Sequence changes in a minibinder against proteasome subunit beta

The target is proteasome subunit beta from the Cyanobacteriota/Melainabacteria group.

Target sequence: MTILVAVKKNGRIWMGADRITTFGSEYTTDLVNASKIIKLKHAYLATSGYTLLDNIIEHLYEHNHKMMESEFKNRAQVFQFFLEMFTEMKKTYTLVDTGKETYAGIYNVFLLVTPKSIYGVSNNLSVHEYDRYAAKGAGSDYSQGTLYALYDLIDDGHELARVALEAACHFSIYCKEPIDILEVKASDFGQREPGGYKSVGSNLSTIPSRTGMAKFSLVEKEKLKSKLQSAKDDSGSNGAKHTTKAKTSATKKSTKKPSGSSKKR

Starting binder sequence: SMSMKELAPNAAAAAAAAFKSVNPSMSVDQLIQKFDDHIAKLKAENAKEPSEELKGAISFSELVKEKLKELR

A model of the two together, with the target as the first chain:
């Protein structure tokens, strides 16, 4: 129930996320510390899935777990960080599914961004480095499509990140403004700052609405709503978007792997 | 996640609206022209070194152009 993006353009890296939190069939954007972007000692981290992961990351950080010292210099260090977190989740929190697959996994996906590199981390802890951009979460296909079309046509990485996030918030019921965007700079790290969950505020730009989209987008939005309603009413294979949404839930009580699935929740 | 074919009309509409929003002083016809130029570059590149990625980019860019035409 989330959209996370990162964009590398002209040697600069931008990271952004929405602020929606879902509780079964309900949602809010008004939580204290609602930002999904967490500042670690040497990177920004965001996750989509169980919000309990935010508490776990904060706890590990506040108790000075050695993994929090990672400099994330390469893919192997990123993998080691998540392997240590996976180990803690398995041992301490019983949040790892080991019952059905050859390899254990977690529900959450992650975006980890340094001043040099964009890393995505999948449910099975596989780590990928992205050259240009990445999108993760329930709205990621909309953000990915927007970046796919516009990456070479827009020079400003902040604007690329903004429109990618706004696209997801426009078309996905699991994504909602306000959105947060920051530039990931080397000067953000290596200082005596209160790291972890609480320290992104000074670098964060919050965009509270979709008024940055052209006025014609309202017409497109209404046309799209009508098309989606017709597809639902027809109850045909055109409901694949609904079915995909219904496979996931954001709450523990709705499934063993709760995500934004509407039908199971 | 869903394939690009299943989400392409929605994503293309979002991309068209986004391109307009970043270029508020440009007419829709000017935006279409920028997409025509971009598609021409992609087609030339695909003709030299064909790839499924370039074919996908061309196809999606054509769809975004169609969504821009709807804003006229």
């Amino acid at each position: 129930m989330t959209i996370l993006v990162a964009v590398k353009k002209n040697g600069r890296i931008w990271m952004g996320a929405d602020r929606i939190t879902t509780f079964g069939s309900e949602y809010t954007t008004d939580l204290v510390n609602a930002s999904k972007i967490i500042k670690l000692k040497h990177a920004y981290l965001a996750t989509s899935g169980y919000t309990l992961l935010d508490n776990i990351i904060e706890h590990l950080y506040e108790h000075n777990h050695k993994m929090m010292e990672s400099e994330f210099k390469n893919r192997a260090q990123v993998f080691q960080f998540f392997l240590e977190m996976f180990t803690e989740m398995k041992k301490t929190y019983t949040l790892v599914d080991t019952g059905k697959e050859t390899y254990a996994g977690i529900y959450n996906v992650f975006l980890l961004v340094t001043p040099k590199s964009i890393y995505g981390v999948s449910n099975n802890l596989s780590v990928h480095e992205y050259d240009r951009y990445a999108a993760k979460g329930a709205g990621s296909d909309y953000s990915q499509g927007t970046l796919y079309a516009l990456y070479d046509l827009i020079d400003d990485g902040h604007e690329l990140a903004r429109v990618a996030l706004e696209a997801a918030c426009h078309f996905s019921i699991y994504c909602k403004e306000p959105i947060d965007i920051l530039e990931v700079k080397a000067s953000d790290f290596g200082q005596r700052e209160p790291g972890g969950y609480k320290s992104v505020g000074s670098n964060l730009s919050t965009i509270p609405s979709r008024t940055g989209m052209a006025k014609f987008s309202l017409v497109e939005k209404e046309k799209l709503k009508s098309k989606l309603q017709s597809a639902k009413d027809d109850s045909g294979s055109n409901g694949a978007k609904h079915t995909t949404k219904a496979k996931t839930s954001a709450t523990k009580k709705s499934t063993k792997k709760p995500s934004g699935s509407s039908k199971k929740r | 996640s869903m394939s690009m074919k299943e989400l392409a009309p929605n994503a293309a509409a979002a991309a068209a609206a986004a391109f307009k929003s970043v270029n508020p002083s440009m007419s829709v016809d000017q935006l279409i022209q920028k997409f025509d130029d971009h598609i021409a570059k992609l087609k030339a590149e695909n003709a030299k070194e064909p790839s499924e990625e370039l074919k996908g980019a061309i196809s999606f860019s054509e769809l975004v152009k169609e969504k821009l035409k709807e804003l006229r």

All the structures and binding effects described here are computed, and none has been measured.

The first mutant, E53K in binder helix 3, is predicted to be neutral. The starting design cannot be placed reliably on the target, so the glutamate has no contacts to compare. The lysine ends up near target R132, where positive charge beside positive charge offers no obvious benefit. The starting design remains the incumbent, meaning the best so far and the basis for the next mutant.

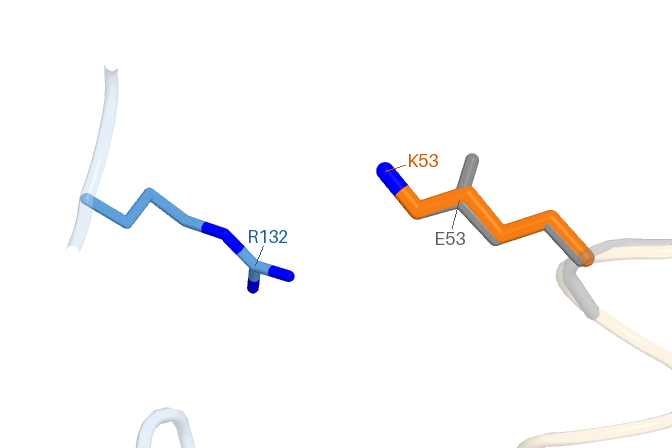
E53K beside target R132, with the old side chain in gray, the new one in orange and target residues in blue. Dashes in these pictures mark polar contacts in a single prediction; the text goes by what most predictions agree on, which may be fewer bonds.

A11V in helix 1, together with R72Q at the C terminus, is predicted to stabilize the complex. A defined binding mode emerges, with V11 against target Y142 and G145, and Q72 in a backbone hydrogen bond with target K223. Valine may fill the space left by the target glycine's lack of a side chain, though either change could be responsible. Both carry forward.

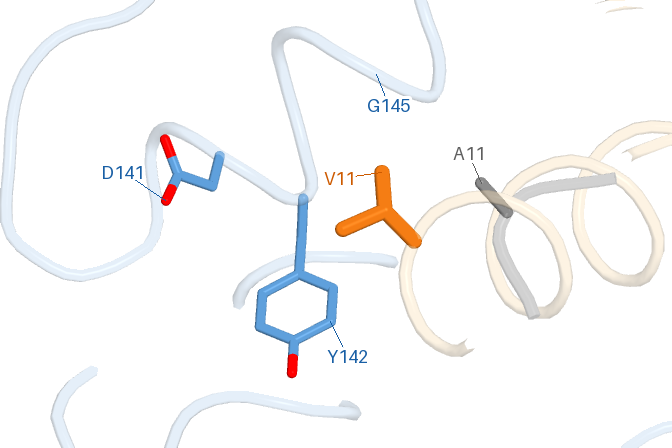
A11V with target D141, Y142 and G145.

For A15G in helix 1, the predicted effect is negative. Alanine grazes target T146, A149 and L150, while glycine keeps only faint contact with T146 and L150. Losing the methyl probably costs some packing and makes the helix more flexible. Alanine stays.

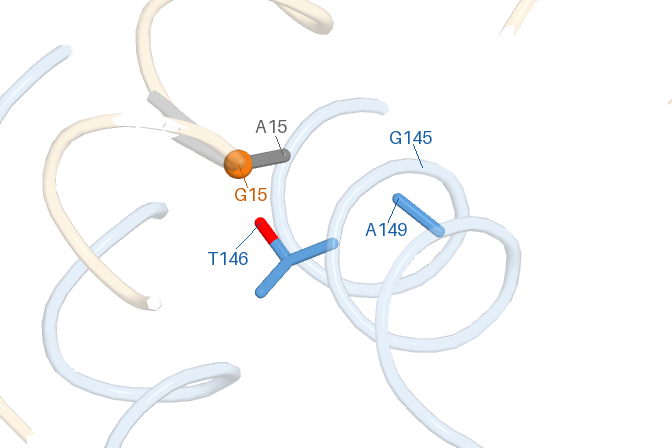
A15G with target G145, T146 and A149.

Combining A15L with F35N is predicted to be severely damaging, and the mutant, which has no reliable placement, is discarded. Leucine may be too large for the alanine's space, while asparagine in helix 2 removes a ring that lay against target L150 and L153. Either could spoil this nonpolar patch.

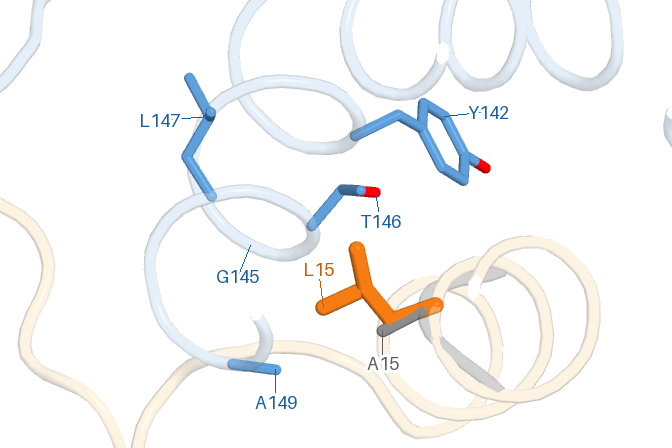
A15L overlaid on the incumbent's pose, near target G145, T146 and A149.

A57L in helix 3 is predicted to be advantageous. Alanine already shares a backbone hydrogen bond with target Y148. Leucine keeps it and adds packing against the tyrosine, and binder G56 gains a backbone hydrogen bond to Y148 as well. The longer nonpolar side chain plausibly seats the helix against the aromatic ring. This mutant becomes the incumbent.

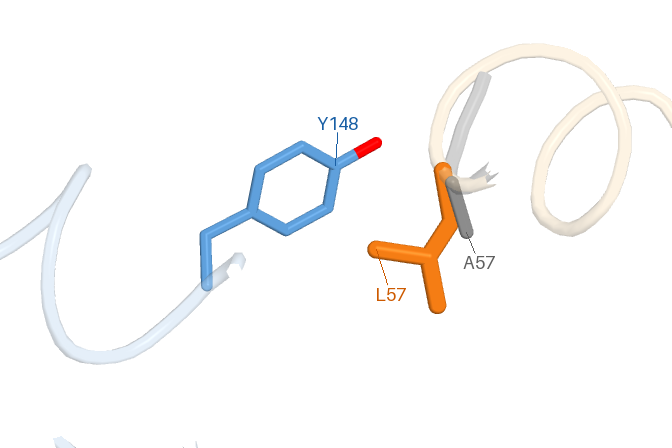
A57L beside target Y148.

F19L with V22I, both in helix 1, is predicted to destabilize the complex greatly. In the incumbent, F19 rests on target L150 and L153, and V22 on target I154, but the mutant has no dependable binding mode. Both changes preserve hydrophobicity, which suggests that shape matters here too. Neither is kept.

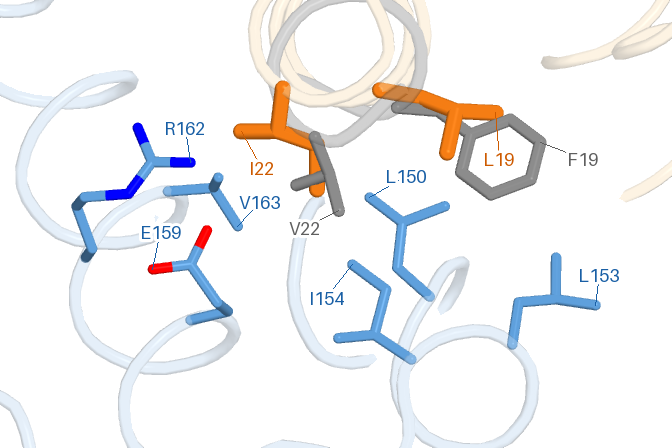
F19L and V22I overlaid on the incumbent's pose, near target L150, L153 and I154.

K20R with V22L, in the same helix, is predicted to be tolerated, without a gain. Position 20 makes no lasting target contact with either side chain. L22 keeps valine's contact with target I154 and reaches E159 and V163, while the binder shifts and its F19 also meets I154. The extra contacts bring no evident benefit, and the incumbent stands.

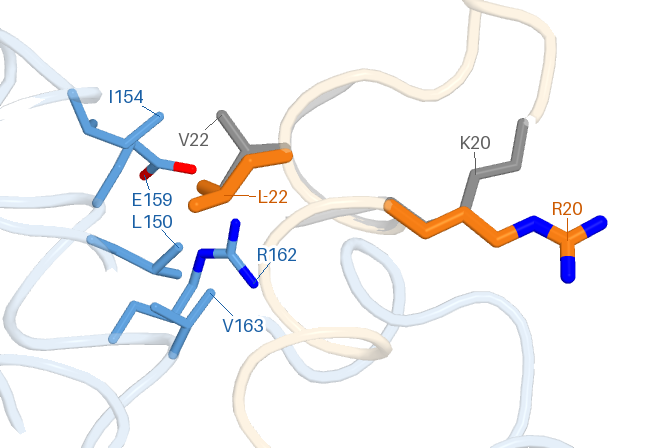
K20R and V22L with target I154, E159 and V163.

The predicted effect of M2E plus L71A is neutral. Binder M2, in the N-terminal loop, only brushes target K252, and glutamate loses even that. Position 71 in helix 3 has no steady partner before or after, so little seems to be at stake. A shift brings binder N10 onto target F171 and binder A15 onto target L150, but the changes are not adopted.

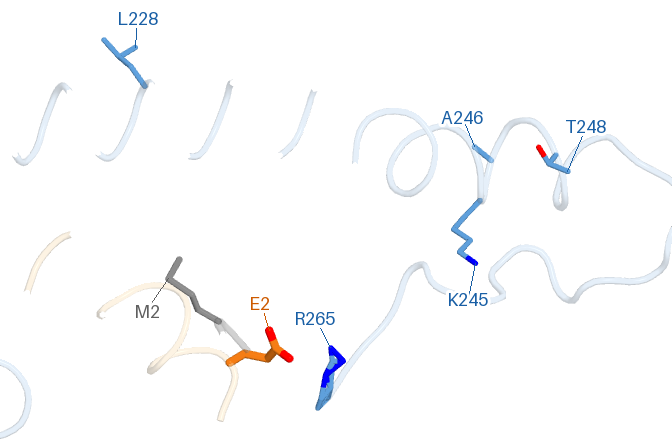
M2E with target L228, K245 and T248.

V11L is predicted to destabilize the complex. In the current incumbent valine sits on target G145, whereas leucine meets target D141 and Y142, and the binder moves. The shorter side chain probably suits the close approach over the glycine, and it stays.

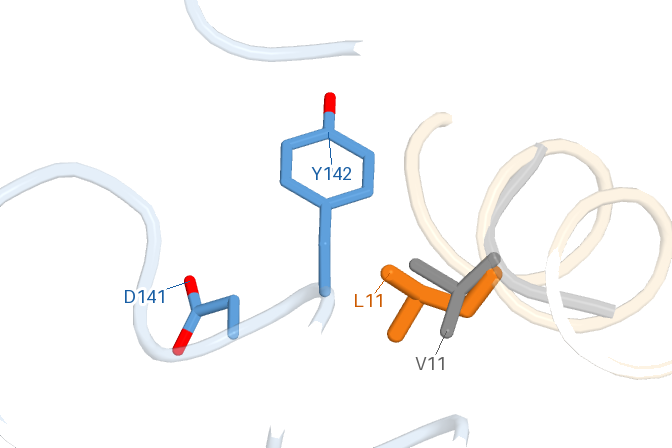
V11L beside target D141 and Y142.

For A15Y with A17W, the predicted effect is strongly negative. Binder A15 lightly touches target T146, A149 and L150, and binder A17 lies against target F216. With large aromatics at both helix 1 sites, no convincing arrangement remains. Crowding at one or both is a likely cause, and the alanines are retained.

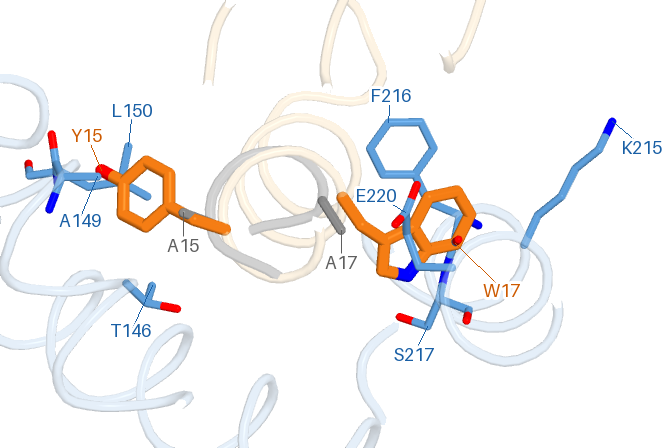
A15Y and A17W overlaid on the incumbent's pose, near target T146, L150 and F216.

S3N with S21Q is predicted to be damaging. Binder loop position 3 loses a glancing contact with target K252. In helix 1, S21 rests against target M213, but glutamine only skims target R162, E166, R210 and T211. The binder shifts, bringing its H38 onto target D152 and breaking the hydrogen bond from its G56 to target Y148. That may be a poor trade, and both changes are dropped.

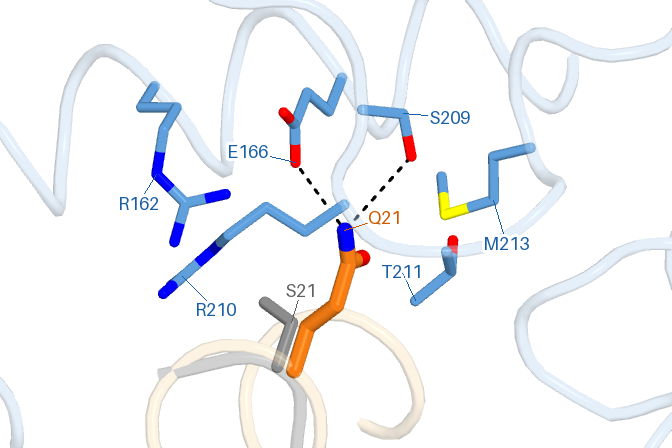
S21Q with target R162, E166 and M213.

L71F is predicted to make little difference. Neither side chain holds a steady target contact in this comparison, which may be why. The pose moves and binder G56 again loses its bond to target Y148, so that loss alone need not be costly. The incumbent is unchanged.

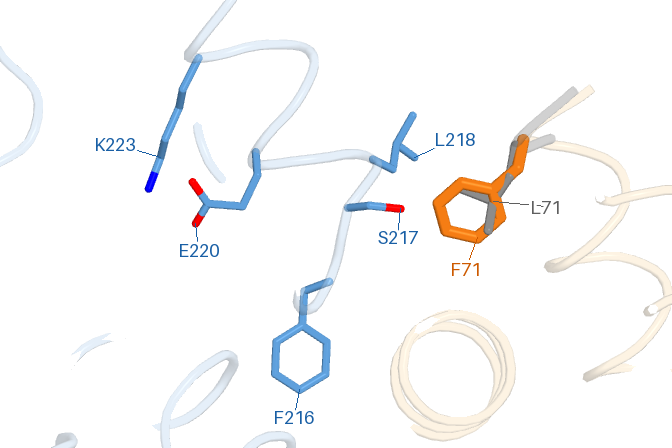
L71F with target F216, E220 and K223.

A13I in helix 1 has a positive predicted effect. Alanine has no consistent partner, whereas isoleucine reaches target F171, and binder N10 now settles against that residue too. Covering the aromatic ring with a larger nonpolar side chain is the likely benefit. I13 carries forward.

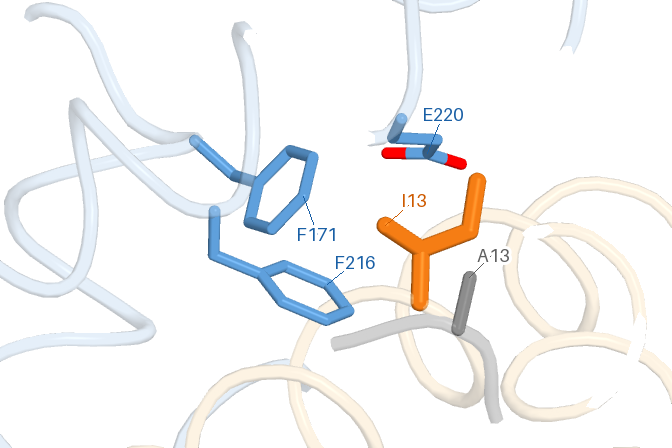
A13I with target F171, F216 and E220.

Together, A15V and E70Y are predicted to destabilize the complex. Valine turns alanine's light contacts with target T146 and L150 into packing, but the binder shifts and its N10 leaves target F171. In helix 3, position 70 swaps marginal contacts with target K223 and K227 for equally marginal ones around F216 and E220. Valine may be wedging the helices apart, though the tyrosine could also be responsible. The incumbent holds.

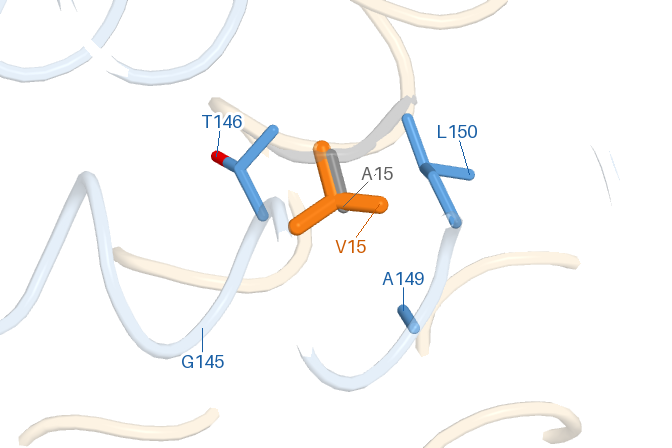
A15V with target T146, A149 and L150.

A16L with L71Y is predicted to stabilize the complex. Position 16 in helix 1 has no regular target contact either way. In this incumbent L71 lies against target F216, E220 and K223, with a backbone hydrogen bond to K223, and tyrosine keeps only the K223 packing. As the pose shifts, binder M2 settles on target D141 and Y142 and forms a backbone hydrogen bond with D141. Meanwhile binder V11, A14 and F19 lose their packing against target Y142, F171 and L150, respectively. The local contacts do not explain the gain, which might come from the newly anchored N terminus. Both changes join the incumbent.

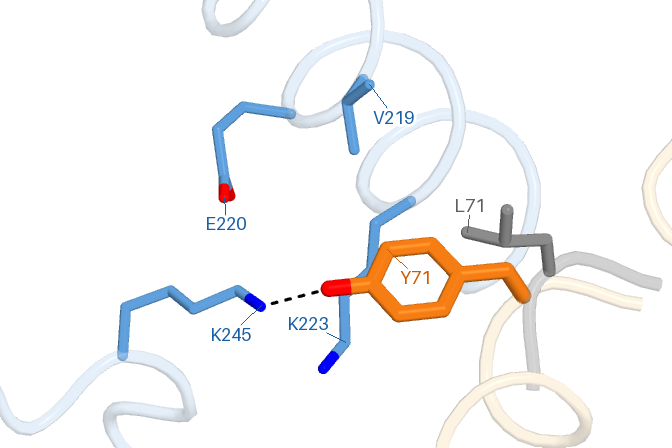
L71Y with target V219, E220 and K223.

S21R is predicted to be tolerated but no better. Serine now hydrogen-bonds to target R162. Arginine forms salt bridges with target E159 and E166, but also presses its positive charge against R162. Elsewhere, binder I13 gains target M213, binder E70 approaches the like-charged target E220, and binder G56 loses its bond to target Y148. Gains and penalties appear to cancel, and serine stays.

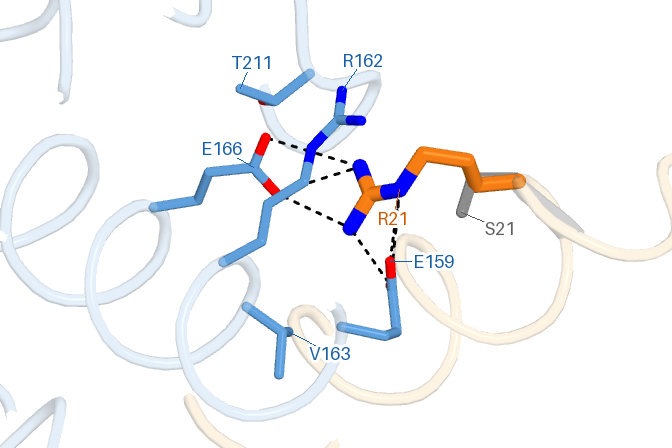
S21R with target E159, R162 and E166.

The best design overall carries A11V, A13I, A16L, A57L, L71Y and R72Q. It is predicted to form a far more favorable complex than the starting design, with a confidently modelled interface.

Final binder sequence: SMSMKELAPNVAIAALAAFKSVNPSMSVDQLIQKFDDHIAKLKAENAKEPSEELKGLISFSELVKEKLKEYQ

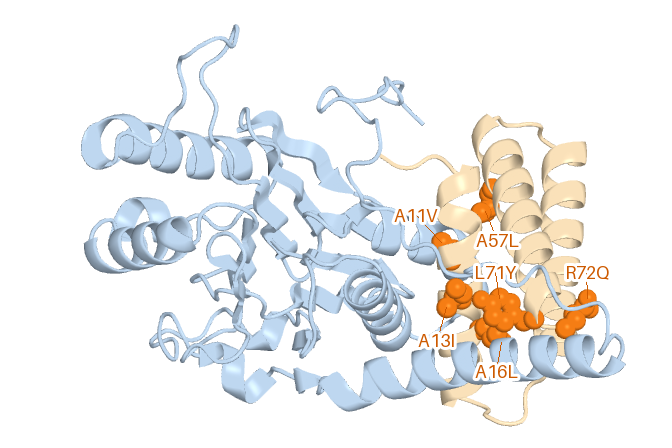
The final complex, with the target in pale blue, the binder in pale orange and the changed side chains as orange spheres.

The predictions favor a binder that covers the target's D141 to I154 stretch with well-fitted, mostly nonpolar side chains. At one end, binder M2 and L7 cover target D141 and Y142. In the middle, binder V11 fits over target G145 and T146, while binder L57 and F60 pack against target Y148, supported by backbone hydrogen bonds involving G56 and L57. At the other end, binder F19, F35 and H38 gather around target L153.

Helix 1 also carries the neighboring part of the interface. A larger hydrophobe is favored at binder position 13, where isoleucine reaches target F171 and F216, and binder N10 also meets F171. Small binder residues A15, A17 and A18 lie against target L150, F216 and V163, respectively, and a small polar S21 suffices beside target R162.

The predictions argue against glycine at binder position 15 and leucine at 11. They also suggest avoiding added bulk at 15 and 17 and the loss of F19 or F35, although that evidence comes only from paired changes. Adding positive charge beside the target's arginines brings no predicted benefit, even where salt bridges form.